The target is an EndoIII-related endonuclease from Bacillota.

Target sequence: MVLSNAFSKDAIAVDTHVFRVSNRIGLADSKDVLTTEKQLMEIIPKNLWSISHHLLIYHGRNLCTARKPKCDKCPVKEFCLYFKGRKI

Starting nanobody (both chains are numbered sequentially): DVQLVESGGGLVHPGGSLRLSCAASGRTSDIRTTGWFRQAPGKDREFVAAIYWLSGKTYYADSVQGRFTISRDNDKNSVYLQMNSLKPEDTAVYYCAAAYTYRDPYDPSNYNYWGRGTQVTVSS

Backbone model:
Amino acid sequence: MVLSNAFSKDAIAVDTHVFRVSNRIGLADSKDVLTTEKQLMEIIPKNLWSISHHLLIYHGRNLCTARKPKCDKCPVKEFCLYFKGRKI
Amino acid sequence: DVQLVESGGGLVHPGGSLRLSCAASGRTSDIRTTGWFRQAPGKDREFVAAIYWLSGKTYYADSVQGRFTISRDNDKNSVYLQMNSLKPEDTAVYYCAAAYTYRDPYDPSNYNYWGRGTQVTVSS
């Protein structure tokens, strides 16, 4: 995974948090990191790639955790396909 | 749980214009992609255009690029297809479709909901 935030604005780095959160919300729909990165780059305006990366990581660490995500406190639950039962 | 209703079809002379509308209702916050497909009699359903619901990014079939414009109005949960410079080969039933995914908007199998269609006829 390439870190796009600190040294490049040409990609969105997809770590385990970005991968989990983006696929749960429905910003991406893929089982692999490369495809997830491509999908996120297609839907997020380039000037927002860095801040989007940080927000997704923060969200994954603090609310949308791998186990027992805190969906009742999630500010985007109304748009989240995982919360709405479209994704496992 | 998502319903799509197309409108705006009709008869138009070659070179004319039509604007199709697709009104979405129900669980519209689940939609990630809305697209337009068309089907002429005896032919397979073919991709026309698509728009991503969040970013507004658009995709077009080569045959309509530069002539058709897809757009959306999030306040009305509606997507539009402005069709300019219409040709007889554009004659078809036009279907609105919606998907939960940003995966390959060109592939009709990725779309979960379909409208009933609206006829567009381009004839002298």
């Amino acid at each position: 995974m390439v870190l796009s935030n600190a040294f490049s604005k040409d990609a969105i780095a997809v770590d385990t948090h970005v991968f989990r959160v983006s696929n749960r919300i429905g910003l991406a729909d893929s089982k692999d990191v490369l495809t997830t990165e491509k999908q996120l780059m297609e839907i997020i305006p380039k000037n927002l790639w860095s801040i989007s990366h940080h927000l997704l990581i923060y969200h994954g660490r603090n609310l949308c955790t791998a186990r027992k995500p805190k969906c009742d406190k999630c500010p985007v639950k109304e748009f989240c396909l995982y919360f709405k039962g479209r994704k496992i | 749980d998502v319903q799509l209703v197309e409108s705006g079809g009709g008869l138009v002379h070659p070179g004319g214009s039509l604007r199709l509308s697709c009104a979405a209702s129900g669980r519209t916050s689940d939609i990630r992609t809305t697209g337009w497909f068309r089907q002429a009699p005896g032919k397979d359903r073919e991709f026309v255009a698509a728009i991503y619901w969040l970013s507004g990014k658009t995709y077009y079939a080569d045959s309509v690029q530069g002539r058709f414009t897809i757009s959306r109005d999030n306040d009305k949960n509606s997507v539009y297809l402005q069709m300019n410079s219409l040709k007889p080969e554009d004659t078809a039933v036009y279907y609105c479709a919606a998907a939960y995914t940003y995966r390959d908007p060109y592939d009709p199998s990725n779309y979960n909901y379909w409208g009933r269609g609206t006829q567009v006829t381009v004839s002298s």

All structures and effects on binding described here are computational predictions, not measurements.

The first variant carries R103F in the binder's CDR3. The starting design, its parent, has no reliable pose on the target, so the partners of R103 are unknown. Binding with R103F is predicted to worsen. The variant cannot be placed either, so no contact explains the loss.

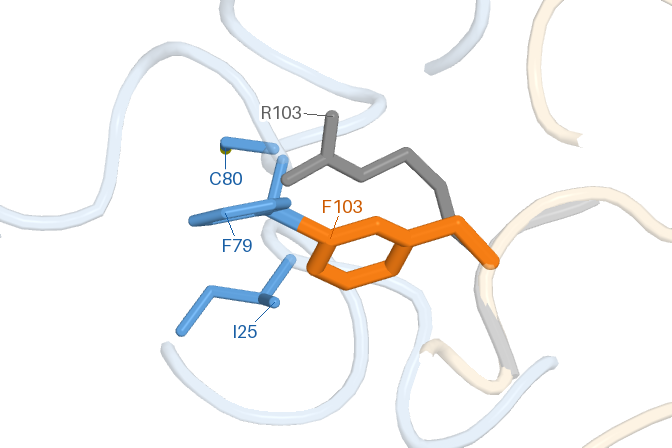
R103F near target I25, F79 and C80, with the parent laid onto the variant's pose, the old side chain gray, the new one orange and target residues blue. Dashes in these pictures mark polar contacts in a single prediction; some don't hold up in repeat predictions, and the text doesn't count them.

S29R replaces a small CDR1 serine, also without known contacts, with a long, positive side chain. For this variant, predicted binding persists about unchanged. The pose remains uncertain, and the parent stays.

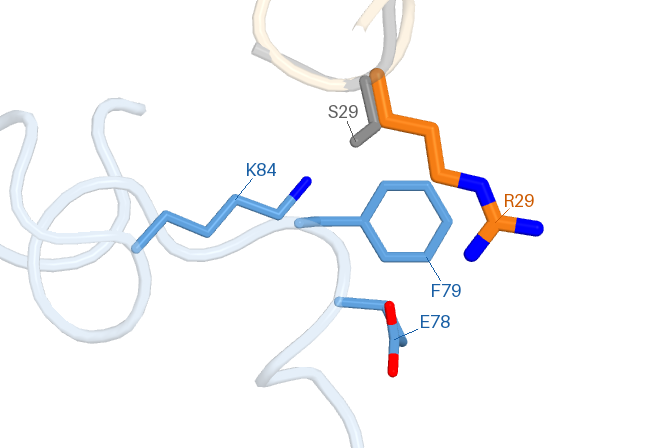
S29R with target E78, F79 and K84.

D30Q removes the charge from the neighboring aspartate, whose partners are likewise unknown. Where D30Q is made, the computed affinity slips. No dependable pose emerges, though the negative charge may matter.

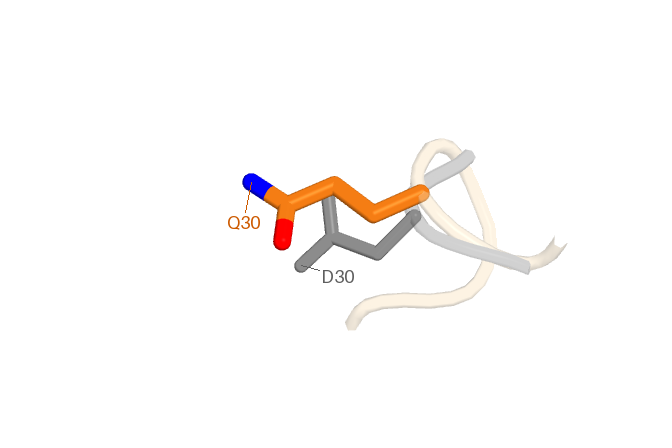
D30Q with the parent superimposed and no target residue close enough to draw.

D30G removes that side chain altogether. With D30G applied, modelled binding is reduced, and the pose is still unresolved. Both substitutions at this position give up the carboxylate, a plausible common cause.

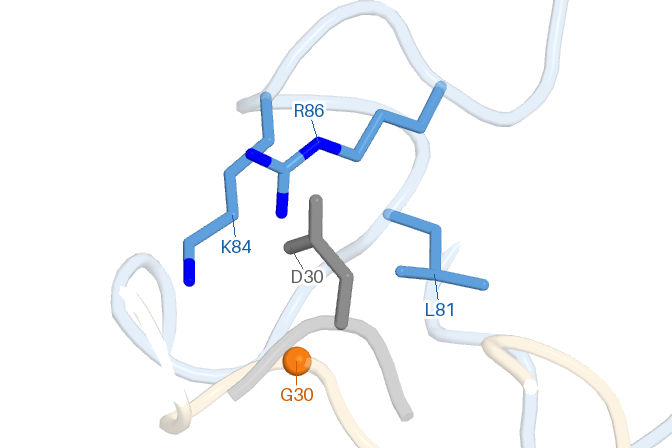
D30G with target L81, K84 and R86.

Y59P puts proline in place of a CDR2 tyrosine with no established contacts. It leaves the binder's predicted hold looser than the parent's. There is no trustworthy interface to inspect, but proline removes a backbone hydrogen-bond donor and could disturb the local fold.

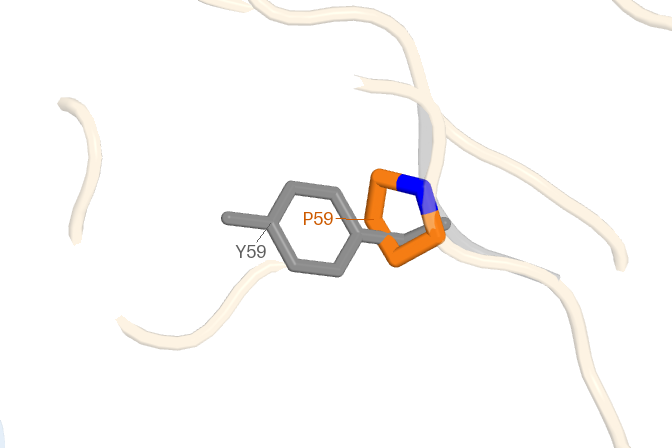
Y59P with the parent superimposed and no target residue within drawing range.

R32S shortens a CDR1 arginine whose partners cannot yet be assigned. After R32S, the expected affinity is lower. The pose stays uncertain, leaving open whether length or charge is missed.

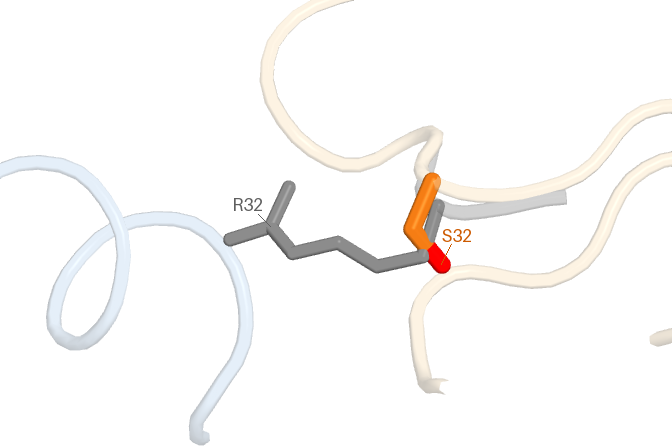
R32S with the parent superimposed and no target residue nearby.

R32L gives the same position a hydrophobic side chain. Binding with R32L worsens in the prediction, again without a settled pose. Neither serine nor leucine stands in for arginine, which suggests a role for its long reach or its charged tip.

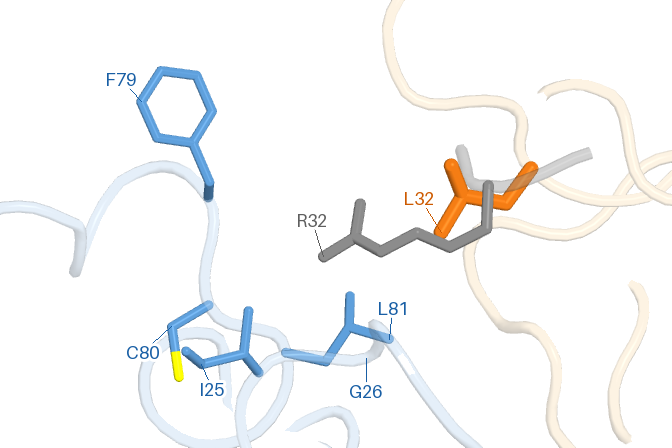
R32L with target I25, G26, F79, C80 and L81.

Y102R exchanges a CDR3 tyrosine, so far without defined contacts, for arginine. For this variant, computed binding persists at about the same level. The binder now has a defined pose, with R102 forming a salt bridge to target E42. A plausible charge pair is not necessarily a net gain, and the parent stays.

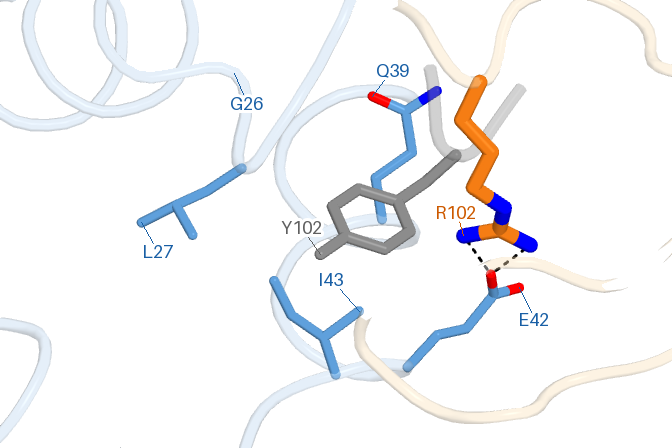
Y102R with target G26, L27, Q39, E42 and I43.

S29F returns to the CDR1 serine, still without known partners, and adds an aromatic ring. Where S29F is made, the predicted affinity slips. No firm pose explains why, but since arginine is tolerated here, size alone seems an unlikely cause.

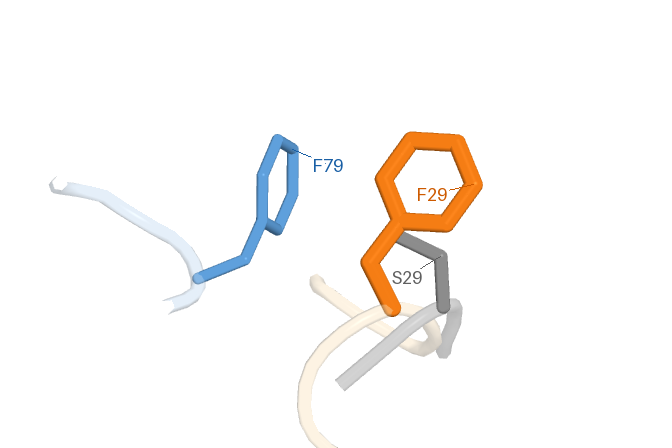
S29F near target F79, with the parent superimposed.

K57Y replaces a CDR2 lysine that has no assignable contacts. With K57Y applied, binding is expected to be reduced. The variant has no convincing placement, so blaming the lost positive charge is only a guess.

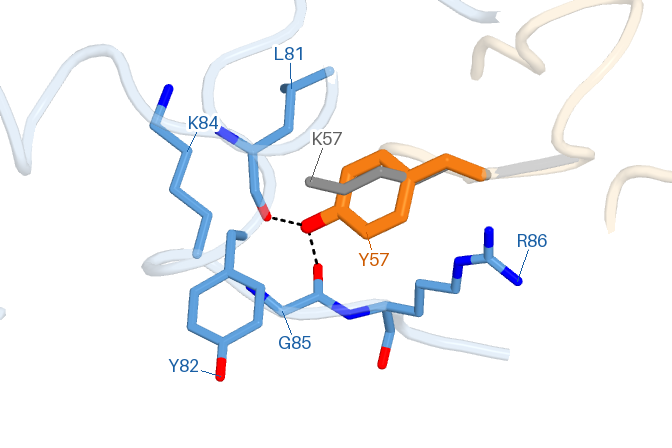
K57Y near target L81, Y82, K84 and R86, with the parent superimposed.

R27Q neutralizes a CDR1 arginine whose surroundings are undefined in the parent. It leaves the modelled hold on the target tighter. The binder settles into a credible pose, with Q27 hydrogen-bonded to target R86. An arginine here would probably repel R86, whereas glutamine can accept a hydrogen bond from it. This variant becomes the parent.

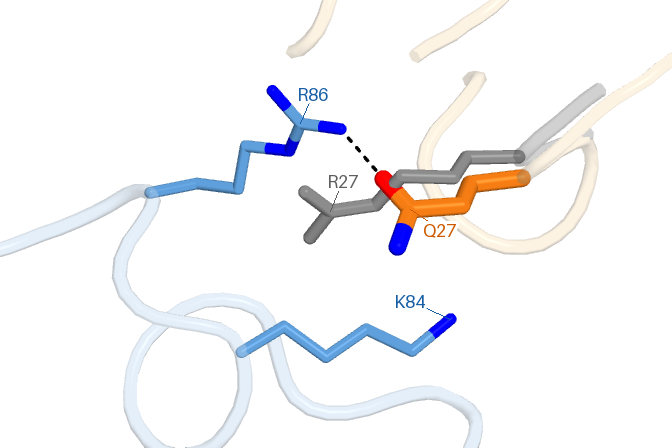
R27Q with target K84 and R86.

Y113F removes the hydroxyl from a CDR3 tyrosine that hydrogen-bonds to target R86 in the new parent. After Y113F, the predicted affinity is lower, and the pose becomes uncertain again. Phenylalanine keeps the bulky ring without its polar tip, which may be a poor match for a charged neighbor.

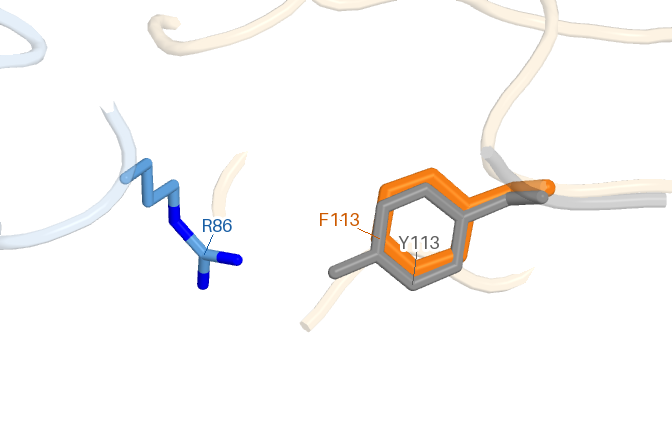
Y113F with target R86.

Y102I changes the CDR3 tyrosine that now rests against target L27 and I43. Binding with Y102I is predicted to improve. I102 packs against target Q39 instead, and the surrounding contacts shift. Binder R32 and L54 take over from binder S29 and W53 in packing on target F79, while binder T101 loses its packing on target D29. A compact hydrophobic side chain may let the loops seat better than the longer tyrosine or arginine does. Y102I joins R27Q in the parent.

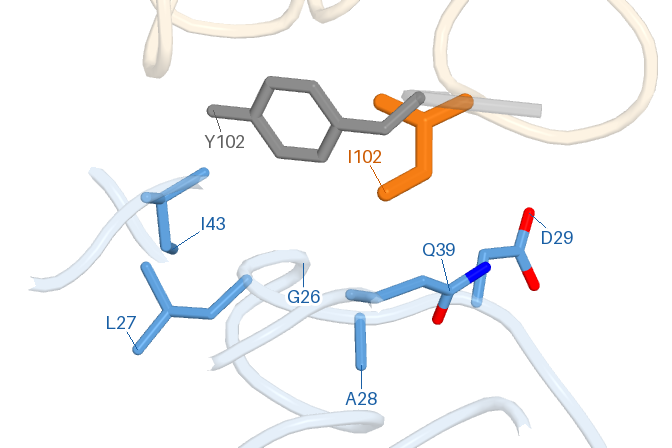
Y102I with target L27, A28, D29, Q39 and I43.

N112D adds a negative charge at a CDR3 position that makes no consistent contact with the target. For this variant, modelled binding deteriorates. D112 makes no lasting contact either. Binder Y52 gains packing on target I43, and binder I102 on target A28 and I43, but binder R32 and L54 lose theirs on target F79. The effect appears indirect, and hints that the packing around F79 is worth more than the new contacts.

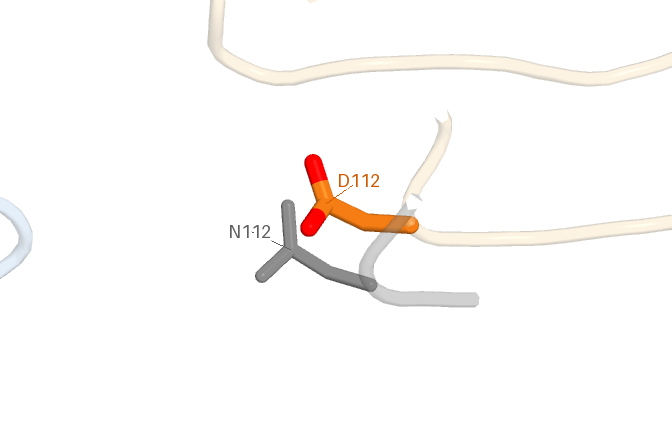
N112D, with no target residue close enough to draw.

S55N lengthens a CDR2 serine that lies against target I43. Where S55N is made, the computed affinity is roughly preserved. N55 keeps that contact and hydrogen-bonds to the backbone of target E42 and I43. Binder Y52, T101 and I102 also gain packing on target I43, D29 and A28, respectively. These additions bring no clear benefit, for reasons the contacts do not reveal, and the parent stays.

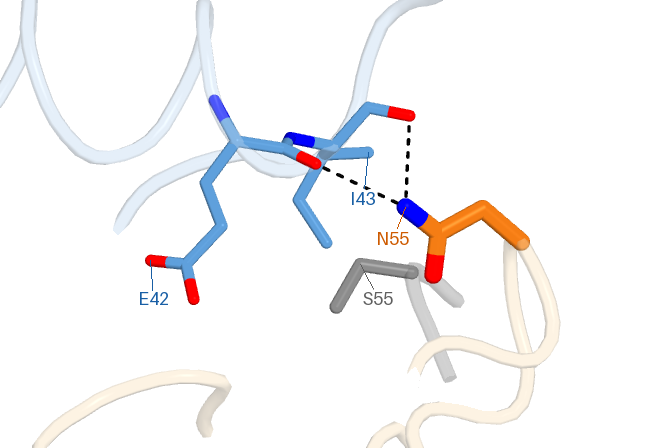
S55N with target E42 and I43.

R32L is now made in a parent where the arginine's role is visible. R32 hydrogen-bonds to the backbone of target I25, G26 and F79, and packs against G26, F79 and L81. With R32L applied, predicted binding is sharply reduced, and the binder loses its defined pose. Arginine can donate hydrogen bonds to several backbone carbonyls at once while its stem lies along hydrophobic neighbors. Leucine cannot make those bonds and serine is probably too short, which would also explain the earlier losses here.

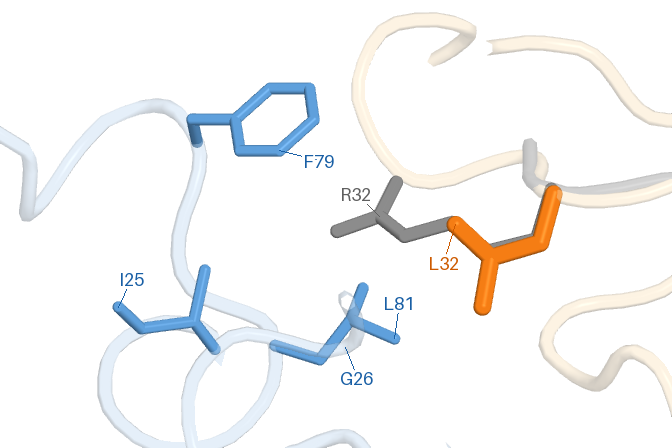
R32L laid onto the parent's pose, with target I25, G26, F79 and L81.

Y113Q swaps the tyrosine that hydrogen-bonds to target R86 for a smaller, flexible, polar residue. It leaves the binder's predicted hold tighter than the parent's. Q113 has no persistent target contact, while binder I102 gains packing on target A28. The hydrogen bond is therefore dispensable in this parent. Glutamine may suit this exposed position better than phenylalanine and let CDR3 settle, although the two were tried in different parents. Y113Q is carried forward.

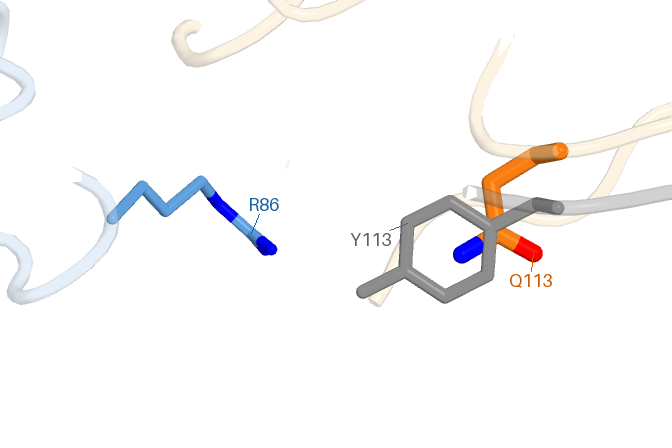
Y113Q with target R86.

S55N is tried again in the parent carrying Y113Q, where the serine still touches target I43. After S55N, the computed affinity is higher. N55 again packs on target I43 and hydrogen-bonds to the backbone of E42 and I43, and this time binder L54 gains packing on target L27. The longer amide probably helps anchor CDR2. Its own contacts match those of the earlier attempt, so the benefit seems to depend on the rest of the binder. S55N is kept.

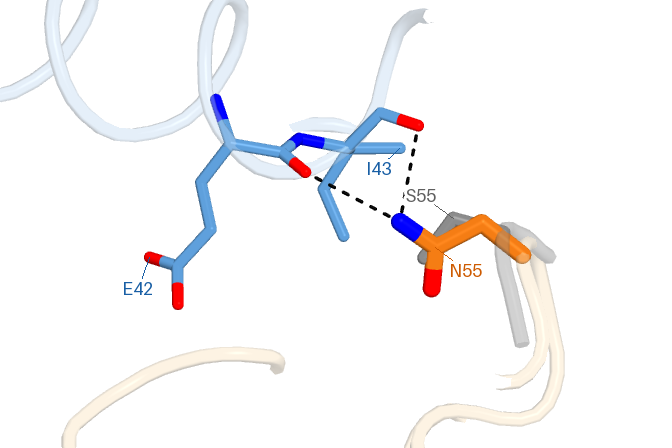
S55N in the Y113Q background, with target E42 and I43.

The best design is R27Q+S55N+Y102I+Y113Q, which has a confidently modelled interface and is predicted to bind far better than the starting nanobody.

Final sequence: DVQLVESGGGLVHPGGSLRLSCAASGQTSDIRTTGWFRQAPGKDREFVAAIYWLNGKTYYADSVQGRFTISRDNDKNSVYLQMNSLKPEDTAVYYCAAAYTIRDPYDPSNYNQWGRGTQVTVSS

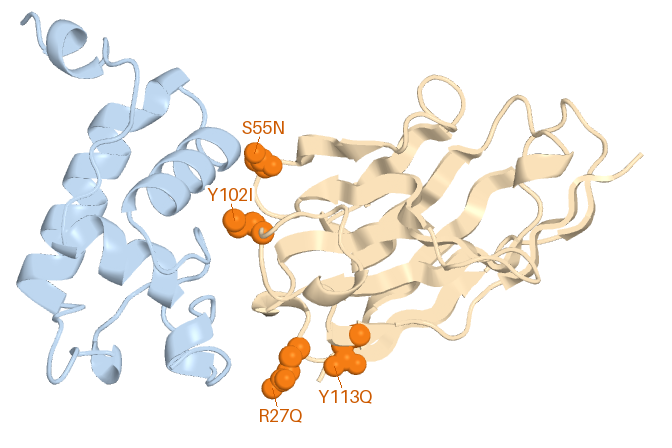
The whole final complex, with the target pale blue, the binder pale orange and the side chains that differ from the start as orange spheres.

The predictions favor a binder built around arginine at position 32, which hydrogen-bonds to the backbone of target I25, G26 and F79 and packs on F79 and L81. Beside it, binder L54 covers the hydrophobic target residues L27, I43 and F79. A compact hydrophobic residue such as isoleucine suits binder position 102, against target A28, Q39 and I43.

Around this core, they favor complementary charges and hydrogen bonds. The target's positive K84 and R86 are best met by acidic or neutral polar groups: binder D30 forms salt bridges with both, D1 pairs with R86, Q27 hydrogen-bonds to R86, and S29 to K84. The target's negative E42 takes a salt bridge from binder K57 and a hydrogen bond from Y59, while asparagine at binder position 55 engages the adjacent backbone. Binder T101 and R103 lie against target D29, and glutamine serves at binder position 113 without a steady contact.

Above all, the predictions argue against replacing binder R32. They also disfavor arginine at binder position 27, phenylalanine at 29 or 113, and aspartate at 112. The tested replacements of binder D30, K57, Y59 and R103 are best avoided too, though they were judged only before the binder had a reliable pose.